User: The target is lipoprotein LpqH from Mycobacteriaceae: MPPGTAQVTINDHALPETHAVKCVPMGSLTAVTTGDSAVGTNAFVSNESALTAKSVNISNLGGFTGSFADGLQGAAGVTLQGYTYTIRGRAEGFDTDNASLRAVGTFTIKVAC
The starting antibody Fv, numbered sequentially along each chain: VH: EVQLQQSGAELVKAGASVKLSCPASGLTFSKSIMHWVKQRPEQGLEWIGRIYAESGKTKFDPKFQGKATITADTSSNTAYLQLSSLTSEDTAVYYCAREKFAVLAYWGQGTTLTVSS VL: DIQMTQSSSSFSVSLGDRVTITCKATEDLFNLVAWYQQKPGSAPRLLISGATKLQTGVPSRFSGSGSGKDYTLSITSLQTEDVATYYCQQVLELLITFGGGTKLEIK

Here is the predicted structure of the unmutated complex.
Amino acid sequence: MPPGTAQVTINDHALPETHAVKCVPMGSLTAVTTGDSAVGTNAFVSNESALTAKSVNISNLGGFTGSFADGLQGAAGVTLQGYTYTIRGRAEGFDTDNASLRAVGTFTIKVAC
Amino acid sequence: EVQLQQSGAELVKAGASVKLSCPASGLTFSKSIMHWVKQRPEQGLEWIGRIYAESGKTKFDPKFQGKATITADTSSNTAYLQLSSLTSEDTAVYYCAREKFAVLAYWGQGTTLTVSS
Amino acid sequence: DIQMTQSSSSFSVSLGDRVTITCKATEDLFNLVAWYQQKPGSAPRLLISGATKLQTGVPSRFSGSGSGKDYTLSITSLQTEDVATYYCQQVLELLITFGGGTKLEIK
Repeated sequence: MPPGTAQVTINDHALPETHAVKCVPMGSLTAVTTGDSAVGTNAFVSNESALTAKSVNISNLGGFTGSFADGLQGAAGVTLQGYTYTIRGRAEGFDTDNASLRAVGTFTIKVAC
Repeated sequence: EVQLQQSGAELVKAGASVKLSCPASGLTFSKSIMHWVKQRPEQGLEWIGRIYAESGKTKFDPKFQGKATITADTSSNTAYLQLSSLTSEDTAVYYCAREKFAVLAYWGQGTTLTVSS
Repeated sequence: DIQMTQSSSSFSVSLGDRVTITCKATEDLFNLVAWYQQKPGSAPRLLISGATKLQTGVPSRFSGSGSGKDYTLSITSLQTEDVATYYCQQVLELLITFGGGTKLEIK
């Protein structure tokens, strides 16, 4: 993938490629952001030992809002190939248009930093 | 302490239906994702399906679509498995389990169902 | 849908042995794998989550490893209480699949 691009899939529905990408190293953590706080994703990955996903927040993408947080809810794994992270897993949250009903959503976030 | 205290053994005639219960305690049931797993004698584990207790949303393995119905009652903190049109293939132990961190962290003791001809 | 295969249905083992149980998936699981122990007459018990994370109360002789499509559960210095059937499970998809199980038998 070209640097500065991302592909996000929510509940098996691939969303359009985006260039709204930020990758910010913070010691052993890297913050990976697509879109913005209203419509997008934010993830933290760690390379302190093995490469691991620490959190993923999904805001109003593919009709879903939810999160994975290591040790709290959901599950996620991450791989890095060249400059491209692939973060995949399950988040807990709700369908954005029906926030009173809890749901589980799957996600795949590919981001070329 | 999370406890899943499943209902007792059942003996039911072929062609009938049965409803198994899984009362839960020591957890926030409305936020639970509850699963049902089948195990025939000397066989492996077969996932039947799950329910998100608050919303009632379910998902089933295709093999159990039309055979199994999963419900939850948040006022009694109980998940249910209903099996219809029983045959000898339905003779098994049925486990309920609670998901945590995407894995089946807590299991009930199982309910033995025997289907007689 | 992800298929999980445990190539050995049973192992004949001796006390004190190191035992390795394998599980292969049809797709990359990103370490989203769990291992369960089931003793005869009992419900399954979660041993390992995230491919490598031992659950509370699980003896340190158990360990998990693997990546991609291939995962293992290892038991060092096998004890009598480890006689059981072991199942792997993928947790990547919302449709849960278990491996077929691997039964450990003494002698």

Expert: All structures here are modeled, so every effect on binding is a prediction rather than a measurement.

User: What does VH Phe101Leu do?

Expert: This CDR-H3 phenylalanine rests against target Gly71 and Leu72. The edit is predicted to boost binding. Leucine keeps both contacts and adds Gln73, perhaps fitting this loop better than a flat ring. The variant becomes the parent sequence.

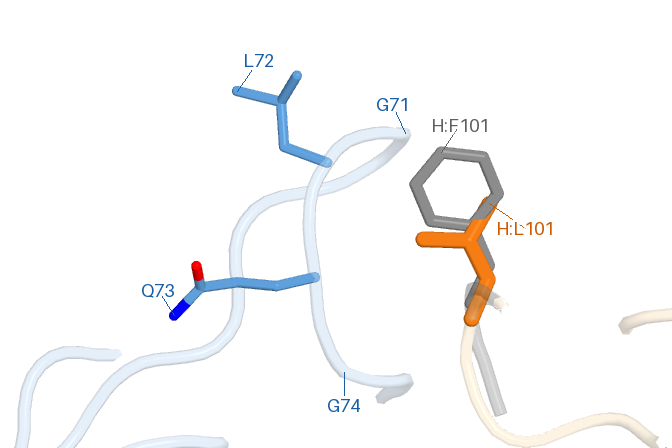
VH Phe101Leu beside target Gly71 to Gly74, with the old side chain gray, the new one orange and target residues blue. Dashes in these pictures mark polar contacts in a single prediction; some don't hold up in repeat predictions, and the text doesn't count them.

User: And VH Leu101Asn?

Expert: Leucine covers target Gly71, Leu72 and Gln73. Replacing it is predicted to be damaging. Asparagine only grazes Leu72, Gln73 and Gly74, and its polar amide probably suits the surface around Leu72 poorly. Leucine stays.

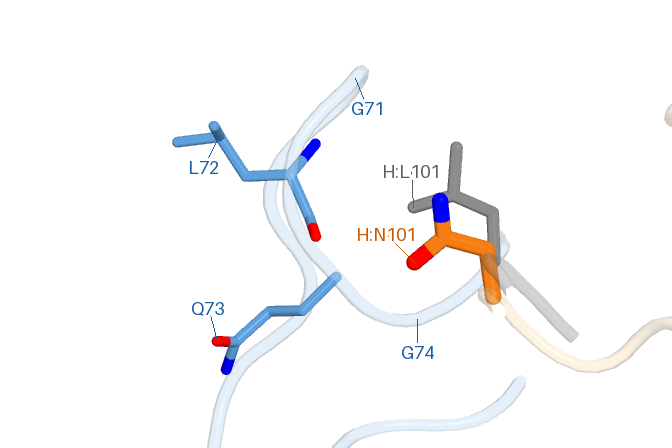
VH Leu101Asn with target Gly71 to Gly74.

User: What about VH Lys57Tyr?

Expert: This CDR-H2 lysine forms a salt bridge with target Asp95. The edit is predicted to diminish binding. Uncharged tyrosine finds no lasting partner, so the charge pair seems to be lost without compensation. Lysine is retained.

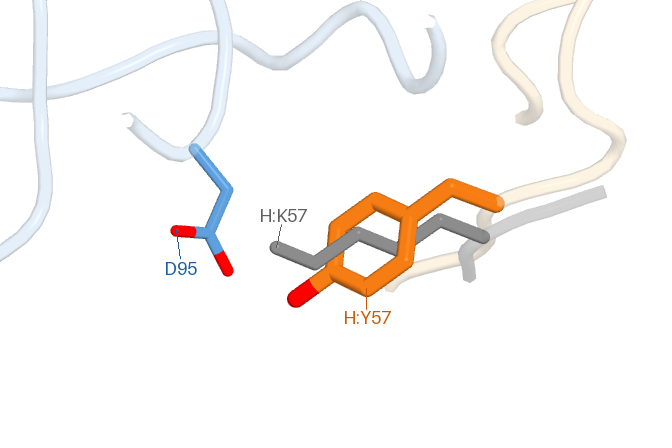
VH Lys57Tyr with target Asp95.

User: How does VH Leu101Ala fare?

Expert: It removes the leucine lying along target Gly71 to Gln73. Binding is predicted to be about unchanged. Alanine merely brushes Gly74, suggesting that avoiding polarity here matters more than extensive contact. The parent sequence keeps leucine.

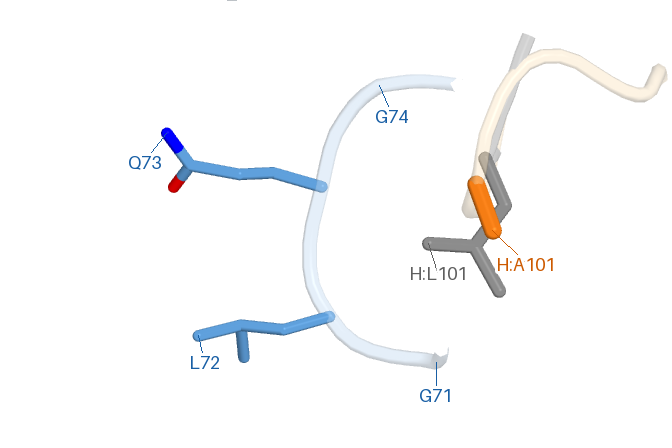
VH Leu101Ala with target Gly71 to Gly74.

User: What happens with VH Tyr52Glu?

Expert: This CDR-H2 tyrosine leans on target Arg102 and hydrogen-bonds to it. The change is predicted to be advantageous. Glutamate sits against target Val104, and VH Glu54 gains contact with target Leu101, although the VH Lys57 salt bridge and VL Leu94's contact with Val104 disappear. A slimmer, acidic side chain may let the loop settle better near Arg102. The edit is carried forward.

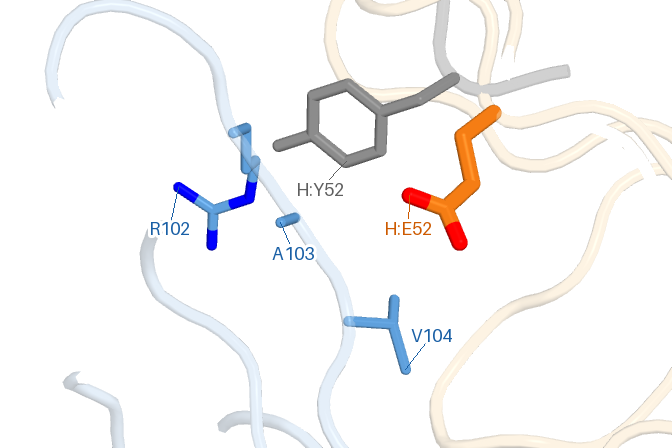
VH Tyr52Glu with target Arg102, Ala103 and Val104.

User: And VH Ser55Gly + VL Phe30Val?

Expert: The serine lightly touches target Leu101 and Arg102, while the CDR-L1 phenylalanine spans Gly77, Val78, Thr79, Thr86 and Arg88. The pair is predicted to be tolerated, with no clear gain. Glycine grazes Leu101, and valine keeps only Gly77 and Arg88. A new backbone hydrogen bond between VL Asp28 and target Arg88 may offset the losses. Neither edit is kept.

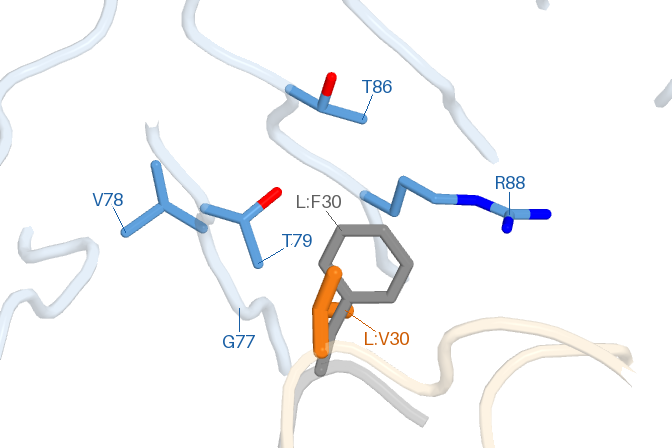
VL Phe30Val with target Gly77, Val78, Thr79, Thr86 and Arg88.

User: What does VL Leu94Ile do?

Expert: This CDR-L3 leucine nestles against target Arg90 and Thr106. Its isomer is predicted to diminish binding. Isoleucine retains only Thr106, possibly because branching nearer the backbone puts Arg90 out of reach. Leucine remains.

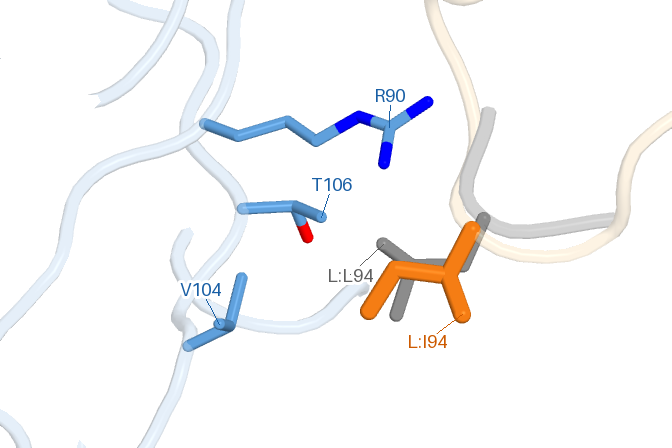
VL Leu94Ile with target Arg90, Val104 and Thr106.

User: How about VH Ser55Asn?

Expert: Serine makes only glancing contact with target Leu101 and Arg102. Asparagine is predicted to boost binding. It lies against Leu101 and hydrogen-bonds to the Arg102 backbone, while VH Glu54 meets Arg102 and VH Lys57 regains Asp95. The longer amide probably anchors CDR-H2. It joins the parent sequence.

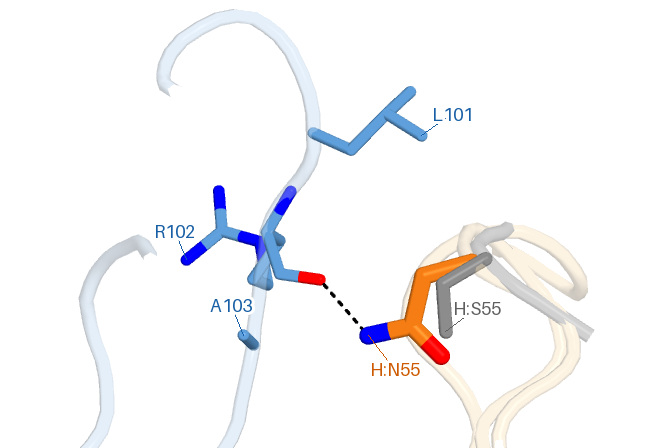
VH Ser55Asn with target Leu101, Arg102 and Ala103.

User: And VH Ala102Glu?

Expert: This CDR-H3 alanine sits against target Arg90. The edit is predicted to be severely damaging. Glutamate adds contacts with Gly74 and Ala75, plus a salt bridge and backbone hydrogen bond with Arg90. However, it approaches target Glu92, and VL Glu93 loses its backbone hydrogen bond with Arg90. Repulsion and crowding likely outweigh the gains, so alanine stays.

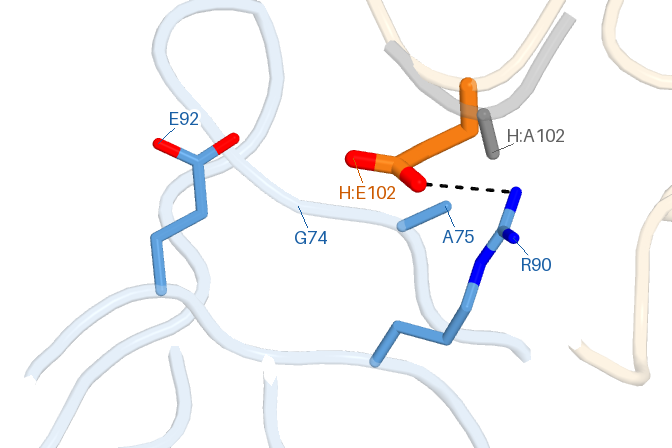
VH Ala102Glu with target Gly74, Ala75, Arg90 and Glu92.

User: What about VH Glu52His?

Expert: In the current parent sequence, glutamate touches target Val104 and hydrogen-bonds to its backbone. Histidine is predicted to diminish binding sharply. It rests on target Arg102 instead, and VH Glu54 loses its contact there. The ring apparently cannot reproduce the backbone bond. Glutamate is retained.

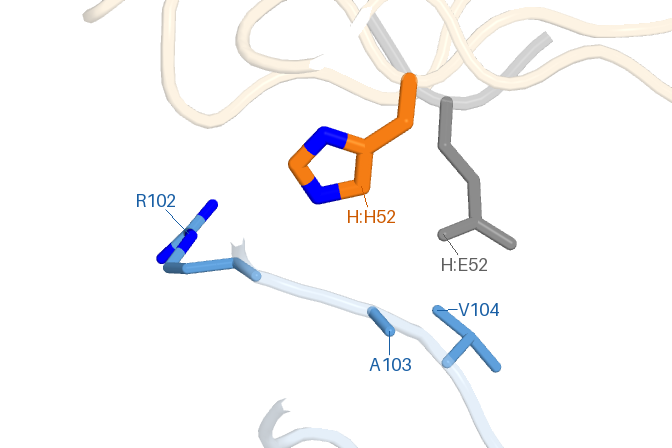
VH Glu52His with target Arg102, Ala103 and Val104.

User: How does VH Ile33Thr + VL Ile96Pro fare?

Expert: VH Ile33, in CDR-H1, skims target Val104, and VL Ile96 has no persistent contact. Together the edits are predicted to be advantageous. Threonine hydrogen-bonds to target Arg102, while proline stays off the target. VH Lys31 no longer crowds Arg102 with like charge, though VH Glu54 loses some contact with it. The new bond may help, but the two effects cannot be separated. Both edits are adopted.

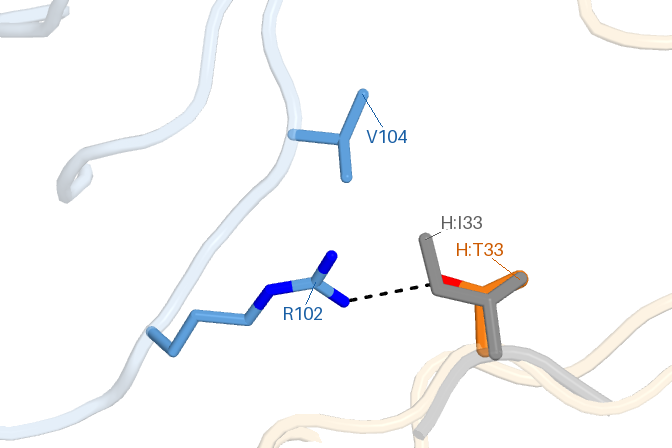
VH Ile33Thr with target Arg102 and Val104.

User: And VH Val103Ala + VL Asn31Lys?

Expert: Neither original residue touches the target consistently. This variant is predicted to boost binding. Alanine makes no stable contact either, lysine just reaches target Ala50, and VL Glu93 gains a salt bridge with target Arg88. The benefit may be indirect and cannot be assigned to either edit. Both enter the parent sequence.

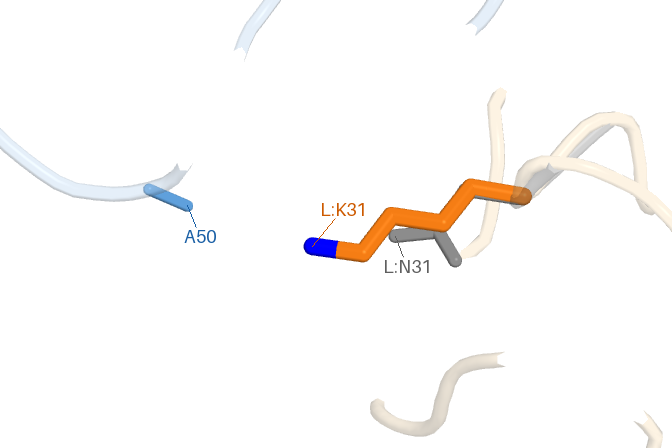
VL Asn31Lys with target Ala50.

User: What happens with VH Ser30Pro + VL Leu92Arg?

Expert: The serine brushes target Arg102, and the CDR-L3 leucine lies against target Arg88. The combination is predicted to be highly damaging. Proline loses the light contact, while arginine still meets Arg88 but brings a like charge. Repulsion is plausible, though proline could also distort CDR-H1. Both are dropped.

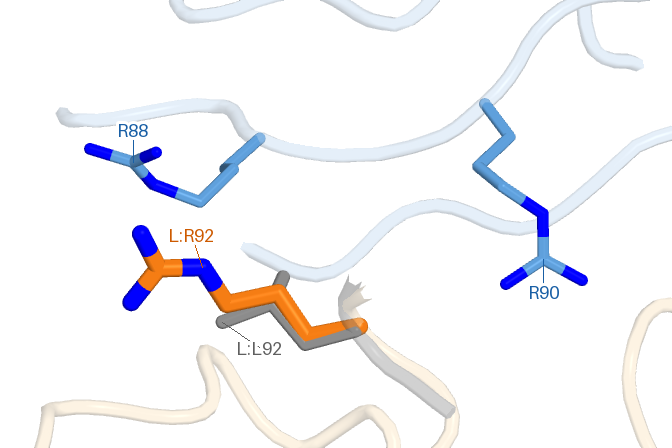
VL Leu92Arg with target Arg88 and Arg90.

User: What about VH Glu52Asp + VH Leu101Val?

Expert: Glutamate bonds to the backbone of target Val104, and leucine covers Gly71 to Gln73. Shortening both is predicted to diminish binding greatly. Aspartate loses the bond and only grazes Arg102 and Val104, while valine skims Gly74 and Ala75. Since alanine is tolerated at VH 101, aspartate is the likelier cause, but neither edit is tested alone. The parent sequence stands.

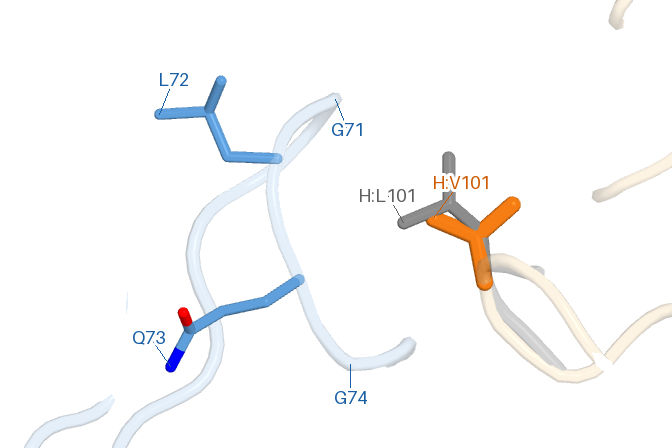
VH Leu101Val with target Gly71 to Gly74.

User: And VL Leu92Phe?

Expert: Leucine rests along target Arg88. Phenylalanine is predicted to be very damaging. It still touches Arg88, but the salt bridge from neighboring VL Glu93 disappears, suggesting that the larger ring disturbs that pairing. Leucine is kept.

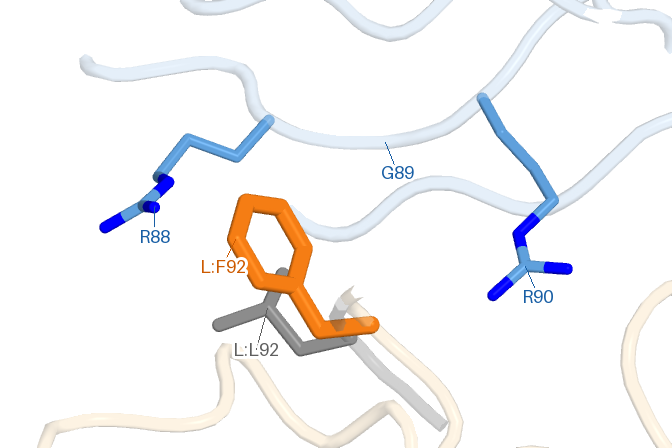
VL Leu92Phe with target Arg88, Gly89 and Arg90.

User: What does VL Leu94Gly do?

Expert: It removes the side chain touching target Arg90 and Thr106. The edit is predicted to diminish binding substantially. Glycine holds no stable contact, and a new salt bridge between VH Lys59 and target Asp12, outside the usual site, suggests that the antibody shifts. Leucine stays.

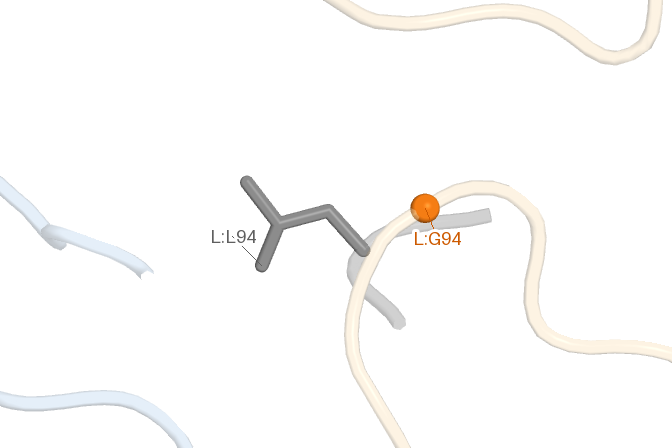
VL Leu94Gly, with the old binder laid onto the new pose and no target residue close enough to draw.

User: Which design is best overall?

Expert: The one carrying VH Ile33Thr + Tyr52Glu + Ser55Asn + Phe101Leu + Val103Ala and VL Asn31Lys + Ile96Pro. It is predicted to bind far better than the start, with a confidently modeled interface.

Its sequence: VH: EVQLQQSGAELVKAGASVKLSCPASGLTFSKSTMHWVKQRPEQGLEWIGRIEAENGKTKFDPKFQGKATITADTSSNTAYLQLSSLTSEDTAVYYCAREKLAALAYWGQGTTLTVSS VL: DIQMTQSSSSFSVSLGDRVTITCKATEDLFKLVAWYQQKPGSAPRLLISGATKLQTGVPSRFSGSGSGKDYTLSITSLQTEDVATYYCQQVLELLPTFGGGTKLEIK

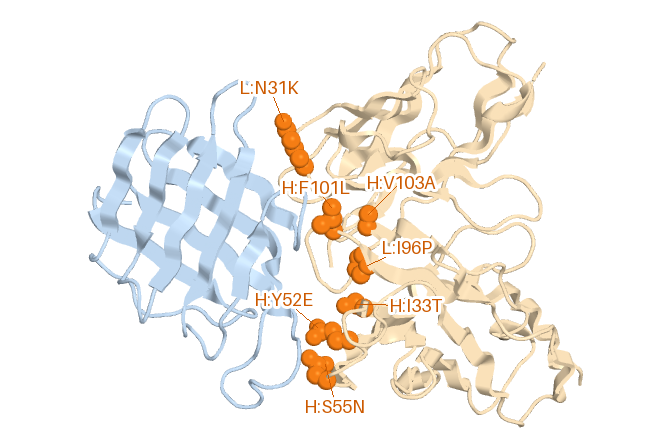
The final complex, with the target pale blue, the binder pale orange and side chains that differ from the start as orange spheres.

User: What does this target want from a binder?

Expert: Along target Leu101 to Val104, the predictions favor hydrogen-bonding side chains: VH Glu52 and Asn55 reaching the backbone, and possibly VH Thr33 meeting Arg102. Around target Arg88, Arg90 and Thr106, they favor leucines at VL 92 and 94 and a small alanine at VH 102. VH 101 suits leucine or alanine beside target Leu72. VL Phe30 covers a broad patch but may be replaceable.

Modeled salt bridges complete the interface: VH Lys57 with target Asp95, VH Glu99 with Arg90, VL Glu93 with Arg88 and VL Lys53 with Asp70.

The predictions disfavor rings at VH 52, VH 57 and VL 92, asparagine at VH 101, and isoleucine or glycine at VL 94. They also argue against glutamate near target Glu92 and, less certainly, arginine beside target Arg88, even where contacts are kept or added.